Design review: a minibinder against translation initiation factor 1A

A loop tryptophan, set among lysines and arginines, was the most distinctive residue of this site on translation initiation factor 1A. All structures and binding outcomes described here were computed, and none was measured experimentally.

Target sequence: MRGQQTPPQQPTRVRTPRENENEVLGVIEQMLGASRVRVRCMDGKLRMGRIPGKLKRKIWVREDDVVIVTPWEVQSDEKCDVIWRYTKGQVDWLNRKGYLDFMR

Starting binder, 64 residues: QREYSRRDLRFLREFNRFMDEADRFRDRYQNEPPTPEISRTYDRYNRQYERMSQRYYRIKQKYQ

Here is the predicted structure of the unmutated complex.
């Protein structure tokens, strides 16, 4: 029999980054135009991020937004794709769970 | 660091209000199957975001 499962206290389904898919949290430091951003990432790296074409309609960013990025296979320390942006409520959830401690 | 002009500050407030509205829409519908109505609304927000974000970017660069 499996152990007790505790549901989330807020019934928001906040996506968290998956290490097995090379997902990394980051914060938008600067918008660079042409769907490019500079992202301060939780692994300590500063990357140039782009929003992939099929996501441009769903990902609208500004400075200080919290995002999920996937580093590119080439230049993985310098380049990434932005694949998710958190809303303010989702950022509050992440902060309460300790995911944003790297920002401090 | 310079203070924002009145014109630029007015735009930044408008952009932030727009982003908050778009966030509420996305938060409500991000896990829903796309319908034609939801898809058209995403497209409308995207067009407005593209127009406004260019100006937002230029303002932020001017005051960097």

The tryptophan, target W60, initially lay against M19, A22 and R26 of the binder's first helix and Y42, Y45, N46 and Y49 of its second. Binder D20 and D23 formed salt bridges with target R62 and R85 respectively, while binder Y56 and Y57 rested on the strand carrying target M31. Each round made changes to the baseline, meaning the best binder so far, and was judged against it.

Round 1. N16→V + Y56→R was predicted to destabilize the complex severely. In the baseline, binder N16 hydrogen-bonded to target R62, and binder Y56 lay against target M31 and R62. The variant could not be placed reliably, but valine cannot make that hydrogen bond, and a new arginine may have been repelled by the target's.

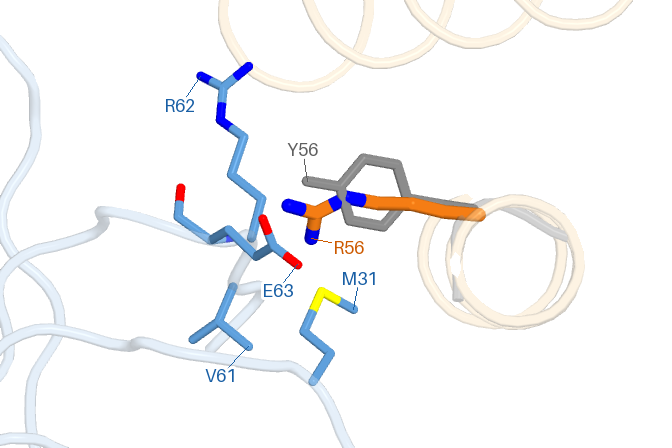
Y56→R laid onto the earlier pose, with the old side chain gray, the new one orange and target M31, V61, R62 and E63 blue. Dashes in these pictures mark polar contacts in a single prediction; a bond that most other predictions lack is treated as absent in the text.

Round 2. N16→Y + Q30→N, both in the first helix, was predicted to weaken binding. The changes replaced the asparagine bonded to target R62 and shortened a glutamine that grazed target W84. With no dependable model of the new complex, the cause remained unclear.

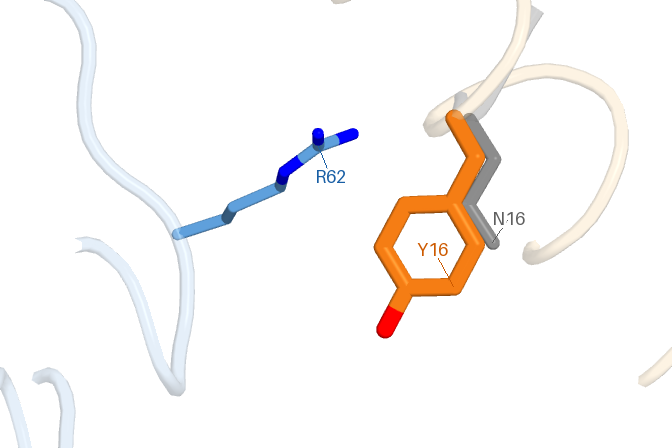
N16→Y beside target R62.

Round 3. R26→N + Y57→F was predicted to strengthen binding and became the baseline. Binder R26 had contacted target W60 and the K58 backbone, but its positive charge sat near target R85. Asparagine only brushed target W60 and T87, while binder D23 and D27 gained hydrogen bonds to the target's K88 backbone and T87 respectively. Binder F57 kept target M31 but left L32 and G33. Relief of charge repulsion was a plausible reason, though neither change was tested alone.

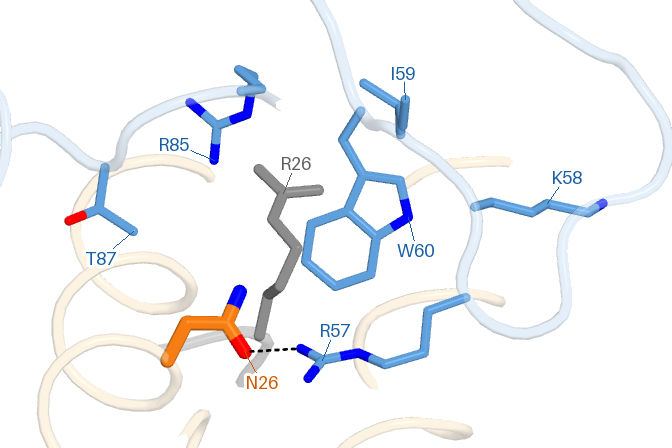
R26→N among target R57, K58, W60, R85 and T87.

Round 4. With N26→S + Y49→F, predicted binding weakened. The ring at binder position 49 still met target W60, but without its hydroxyl it could not hydrogen-bond to the backbone of target V61. Serine barely reached the tryptophan, and the hydrogen bonds just gained by binder D23 and D27 disappeared. Either loss could have contributed.

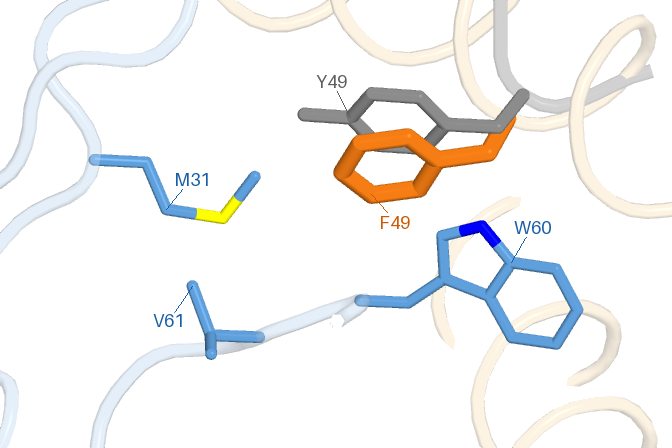
Y49→F with target M31, W60 and V61, the old binder laid onto the new pose.

Round 5. S39→E + S53→D was predicted to stabilize the complex, and both changes were carried forward. Neither second-helix serine had held a lasting contact. Binder E39 now formed salt bridges with target K56 and R57, and binder N46 gained hydrogen bonds to the target backbone at K56 and K58. Binder D53 had no steady partner in this model, so pairing glutamate with the basic loop seemed the likelier source of the gain.

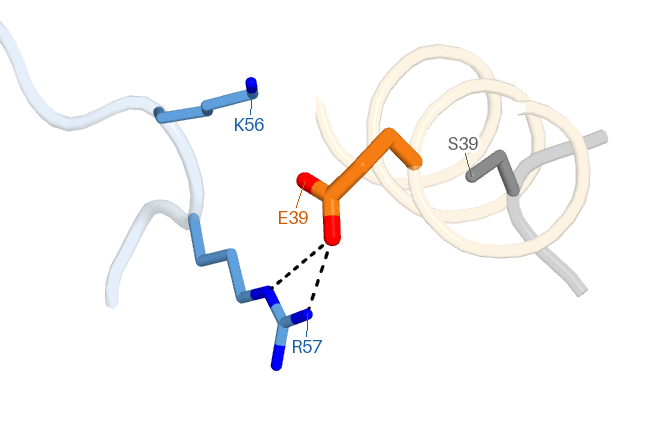
S39→E beside target K56 and R57.

Round 6. N31→A + Y42→W was predicted to weaken binding greatly. N31, in the binder's loop, had hydrogen-bonded to the backbone of target R13, and binder Y42 had leaned on target R57 and W60. No trustworthy pose emerged. Alanine lacks the bonding amide, and the larger indole may not have fitted the tyrosine's space.

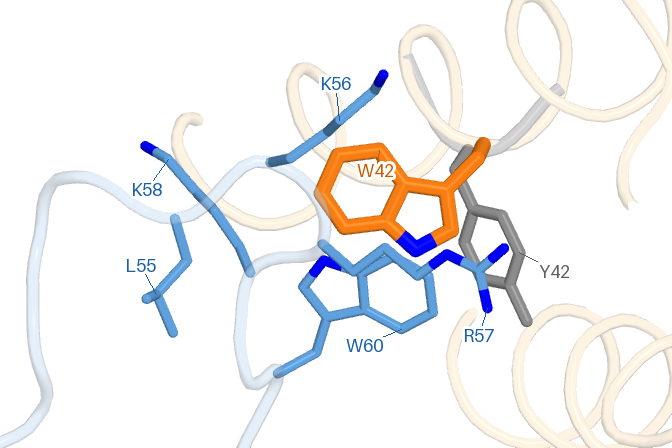
Y42→W laid onto the earlier pose, near target L55, K56, R57, K58 and W60.

Round 7. D27→L + Y45→F strongly destabilized the predicted complex. Leucine gave up the aspartate's hydrogen bond to target T87 and scarcely touched it, whereas binder F45 stayed on target W60. A salt bridge from binder D23 to target R62 also vanished. The contacts suggested that a hydrophobic side chain suited this polar edge poorly.

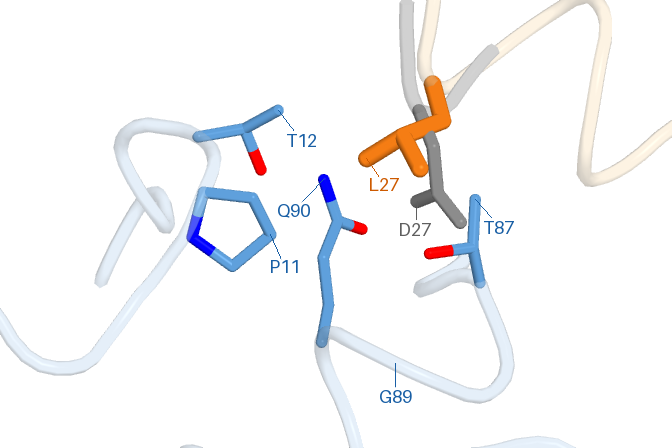
D27→L near target P11, T12, T87, G89 and Q90.

Round 8. Binding was predicted to weaken sharply with D20→L + Q61→D. Binder D20 had paired with target R62, and binder Q61 had touched target L32 and hydrogen-bonded to its backbone. The variant's placement was uncertain. Leucine cannot form a salt bridge, and the shorter aspartate lacks glutamine's hydrogen-bond donor, so both attachments may have suffered.

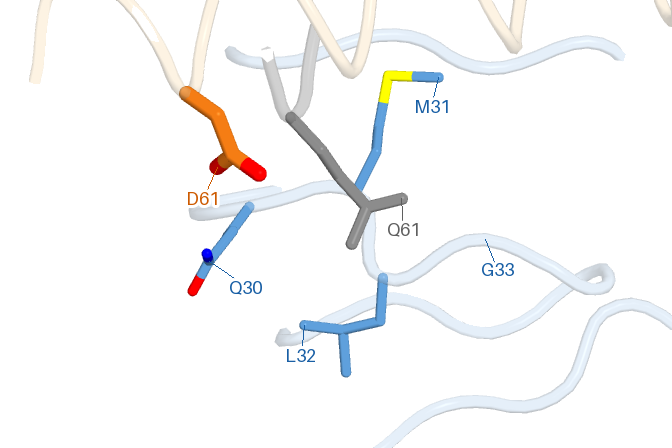
Q61→D alongside target Q30, M31, L32 and G33.

Round 9. T35→S + N46→S was predicted to strengthen binding, giving a new baseline. Binder loop position 35 had no steady contact before or after. At binder position 46, serine stayed against target K58 but surrendered the hydrogen bonds to target W60 and the K56 and K58 backbones. The pose shifted: binder D23 took over the bond to target W60, binder F15 met target M31, and binder Q30 bonded to the backbone of target R85, although binder N16 let go of target R62. The smaller side chain at 46 may have allowed a better overall seating.

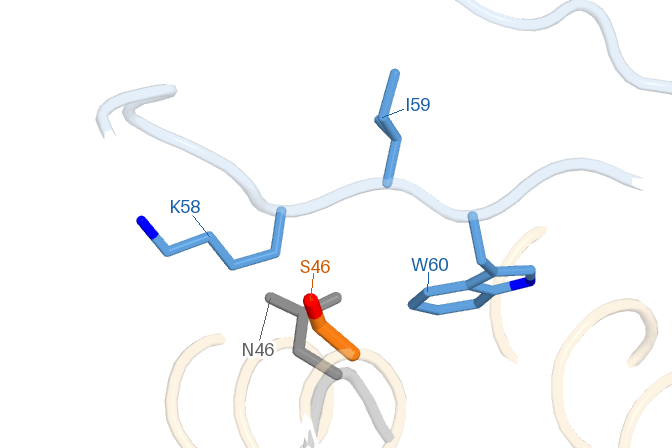
N46→S with target K58, I59 and W60, the old binder laid onto the new pose.

Round 10. D27→N + S46→D was predicted to destabilize the complex greatly. Binder position 27 skimmed target T87 in both forms. The new aspartate hydrogen-bonded to target W60, while binder D23 lost that bond and binder Q30 lost contacts with target R57 and W84. An indole has only one NH to donate, so the two aspartates probably competed for it.

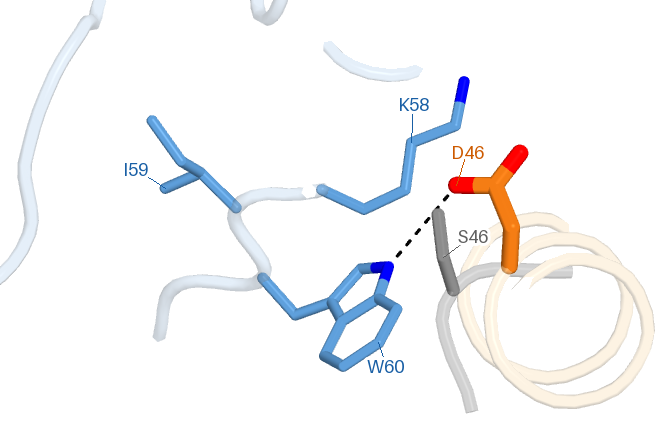
S46→D beside target K58, I59 and W60.

Round 11. D43→L + F57→Y weakened predicted binding. Leucine lay more fully against target K58 than aspartate had, and either ring at binder position 57 rested on target L32. The contacts did not explain the decline, although removing a negative charge near a lysine may have mattered.

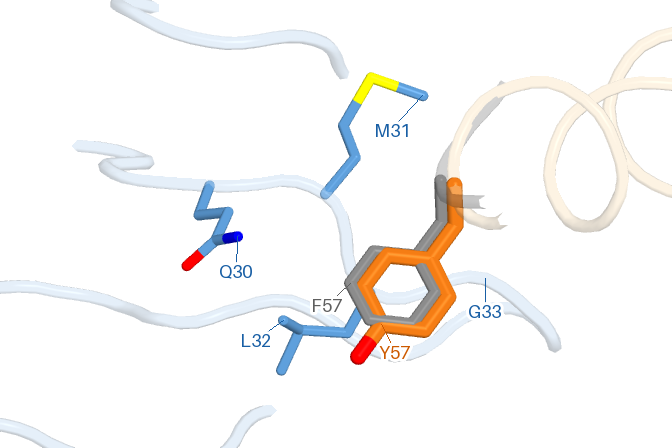
F57→Y alongside target Q30, M31, L32 and G33.

Round 12. For E39→L + Y45→T, the prediction was a much less stable complex. Leucine reduced the salt bridge with target R57 to a glancing touch. Threonine still reached target W60, but presumably covered it less well than an aromatic ring. Binder Q30 also lost its bond to target Q90, and a new salt bridge from binder D27 to target R85 did not compensate.

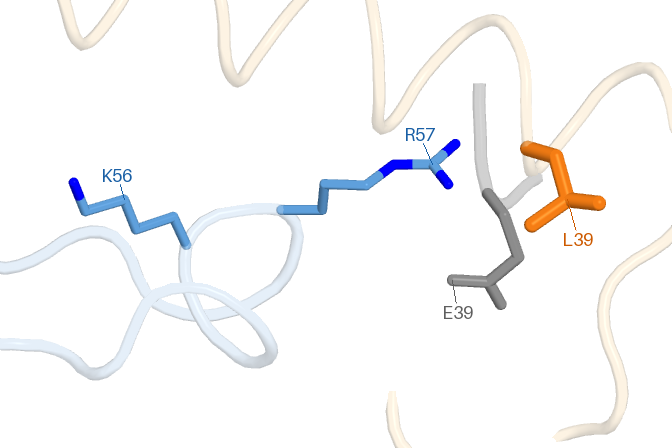
E39→L beside target K56 and R57.

Round 13. Y29→F + D43→T was predicted to weaken binding substantially. The original residues had only grazed target R57 and K58 respectively, and their replacements made no lasting contact. Binder Q30 lost its bond to the backbone of target R85, but these modest differences did not fully account for so large a drop.

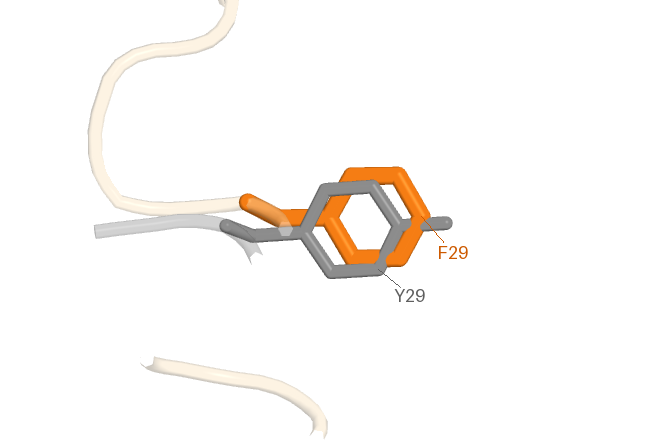
Y29→F, with no target residue near enough to be drawn.

Round 14. A22→Y + Y42→D was predicted to destabilize the complex severely. Both original residues had bordered target W60, and the variant had no reliable pose. A bulky ring in place of alanine may have crowded the tryptophan, while aspartate removed the aromatic surface that had lain against it and target R57.

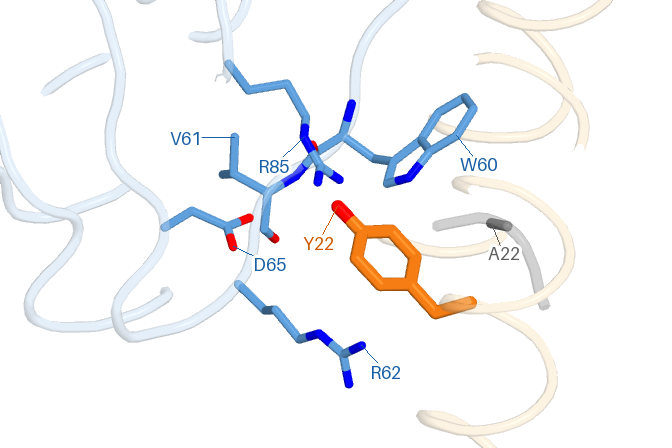
A22→Y laid onto the earlier pose, near target W60, V61, R62, D65 and R85.

Round 15. N26→R + F57→Y, which restored two starting residues, greatly weakened predicted binding. Tyrosine spread over target M31, L32 and G33. Arginine contacted target W60, T87 and the R85 backbone, but again brought like charges together. The pose moved, and binder D23 lost its bonds to target W60 and R62. As in round 3, broader contact at these positions did not mean a better design.

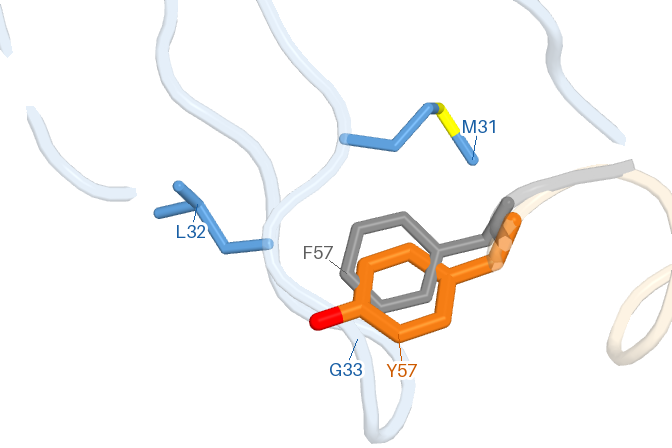
F57→Y with target M31, L32 and G33, the old binder laid onto the new pose.

Round 16. M19→Q + F57→N was predicted to leave the complex far less stable. Binder M19 had nestled against target W60 and R62, and binder F57 against target L32. The variant could not be positioned with confidence, plausibly because polar amides replaced hydrophobic contacts on both helices at once.

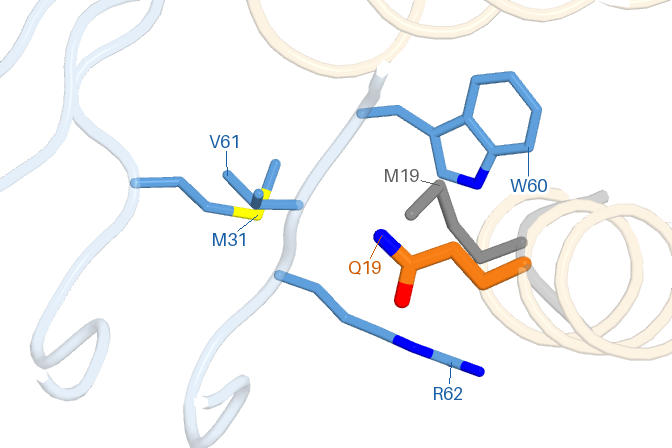
M19→Q laid onto the earlier pose, near target M31, W60, V61 and R62.

Round 17. Q30→E + S46→D was predicted to weaken binding markedly. Binder Q30 had rested on target W84 and hydrogen-bonded to target R57, Q90 and the R85 backbone. Glutamate, which lacks the amide donor, made only faint contacts. Binder D46 gained a salt bridge with target K58, but again took target W60 from binder D23, consistent with the competition inferred in round 10.

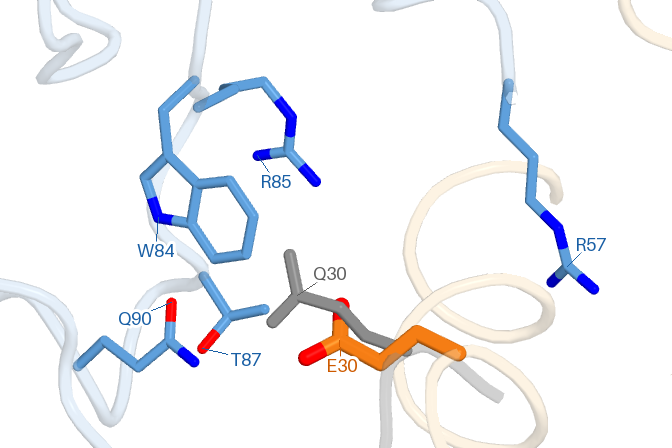
Binder Q30→E among target R57, W84, R85, T87 and Q90.

Round 18. With N26→R + D53→G, the modelled complex was strongly destabilized. Arginine again sat near the like charge of target R85, the pose shifted, and binder D23 lost its bond to target W60. In the baseline, binder D53 now touched target G33 and hydrogen-bonded to the target backbone at A34 and S35. Glycine kept none of this and may also have loosened the helix.

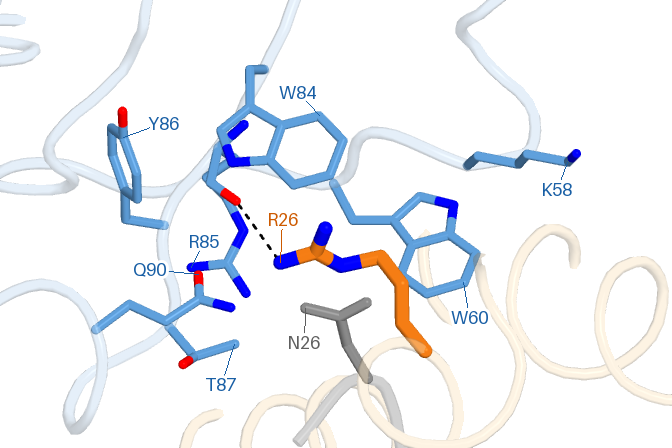
N26→R among target K58, W60, W84, R85 and T87.

Round 19. D23→L + S46→Q was predicted to weaken binding greatly. Leucine still touched target W60 and R85, but could not reproduce the aspartate's hydrogen bond to the tryptophan or its salt bridges with target R62 and R85. Binder Q46 bonded to the tryptophan instead, and binder Q30 lost its bonds to target R85 and Q90. Supplying the indole's partner from the second helix was apparently no substitute for that network.

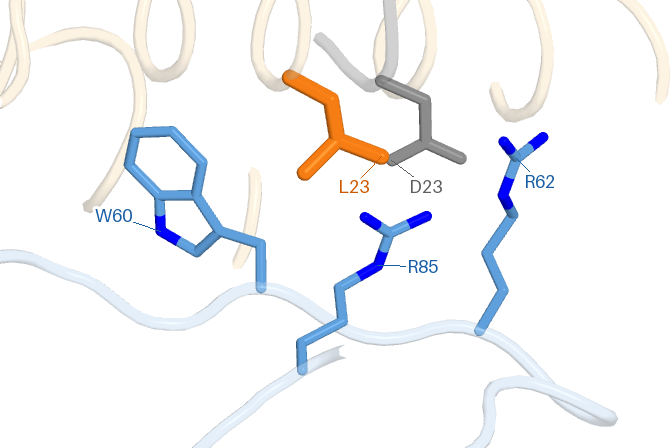
D23→L with target W60, R62 and R85.

The best design came from round 9 and carried R26→N + T35→S + S39→E + N46→S + S53→D + Y57→F. It was predicted to form a far more stable complex than the starting binder, and its interface was modelled with confidence.

Final sequence: QREYSRRDLRFLREFNRFMDEADRFNDRYQNEPPSPEIERTYDRYSRQYERMDQRYFRIKQKYQ

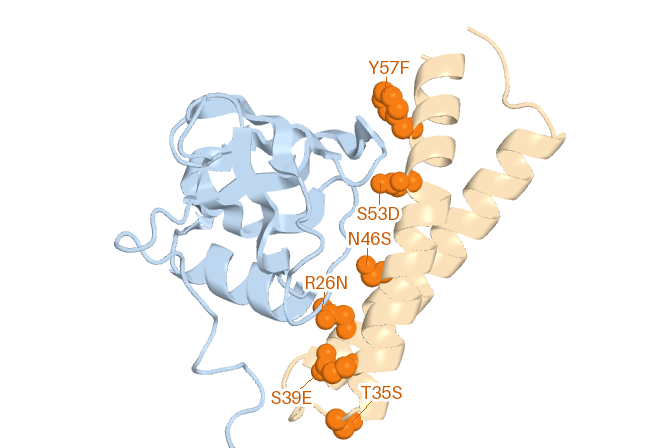
The whole final complex, with the target pale blue, the binder pale orange and side chains that differ from the start as orange spheres.

The predictions favored a binder that enclosed target W60 with hydrophobic M19, small A22 and aromatic Y42, Y45 and Y49, the last also bonding to the backbone of target V61. Acidic residues answered the surrounding positive charge: binder D20 paired with target R62, binder E39 with target R57, and binder D23 with target R62 and R85 while accepting the tryptophan's hydrogen bond. Farther out, the preferred binder had an amide at Q30 facing target W84, R85 and Q90, an aspartate at 53 for the target's A34 and S35 backbone, and rings at F15, Y56 and F57 over target M31 and L32.

Because changes came in pairs, these single-position preferences remained inferences. The predictions favored a small serine at binder position 46 over residues that competed for the indole NH. They disfavored designs with arginine at binder position 26 or 56, extra bulk at 22 or 42, polar replacements at 19 and 57, or leucine in place of the acids facing this basic surface.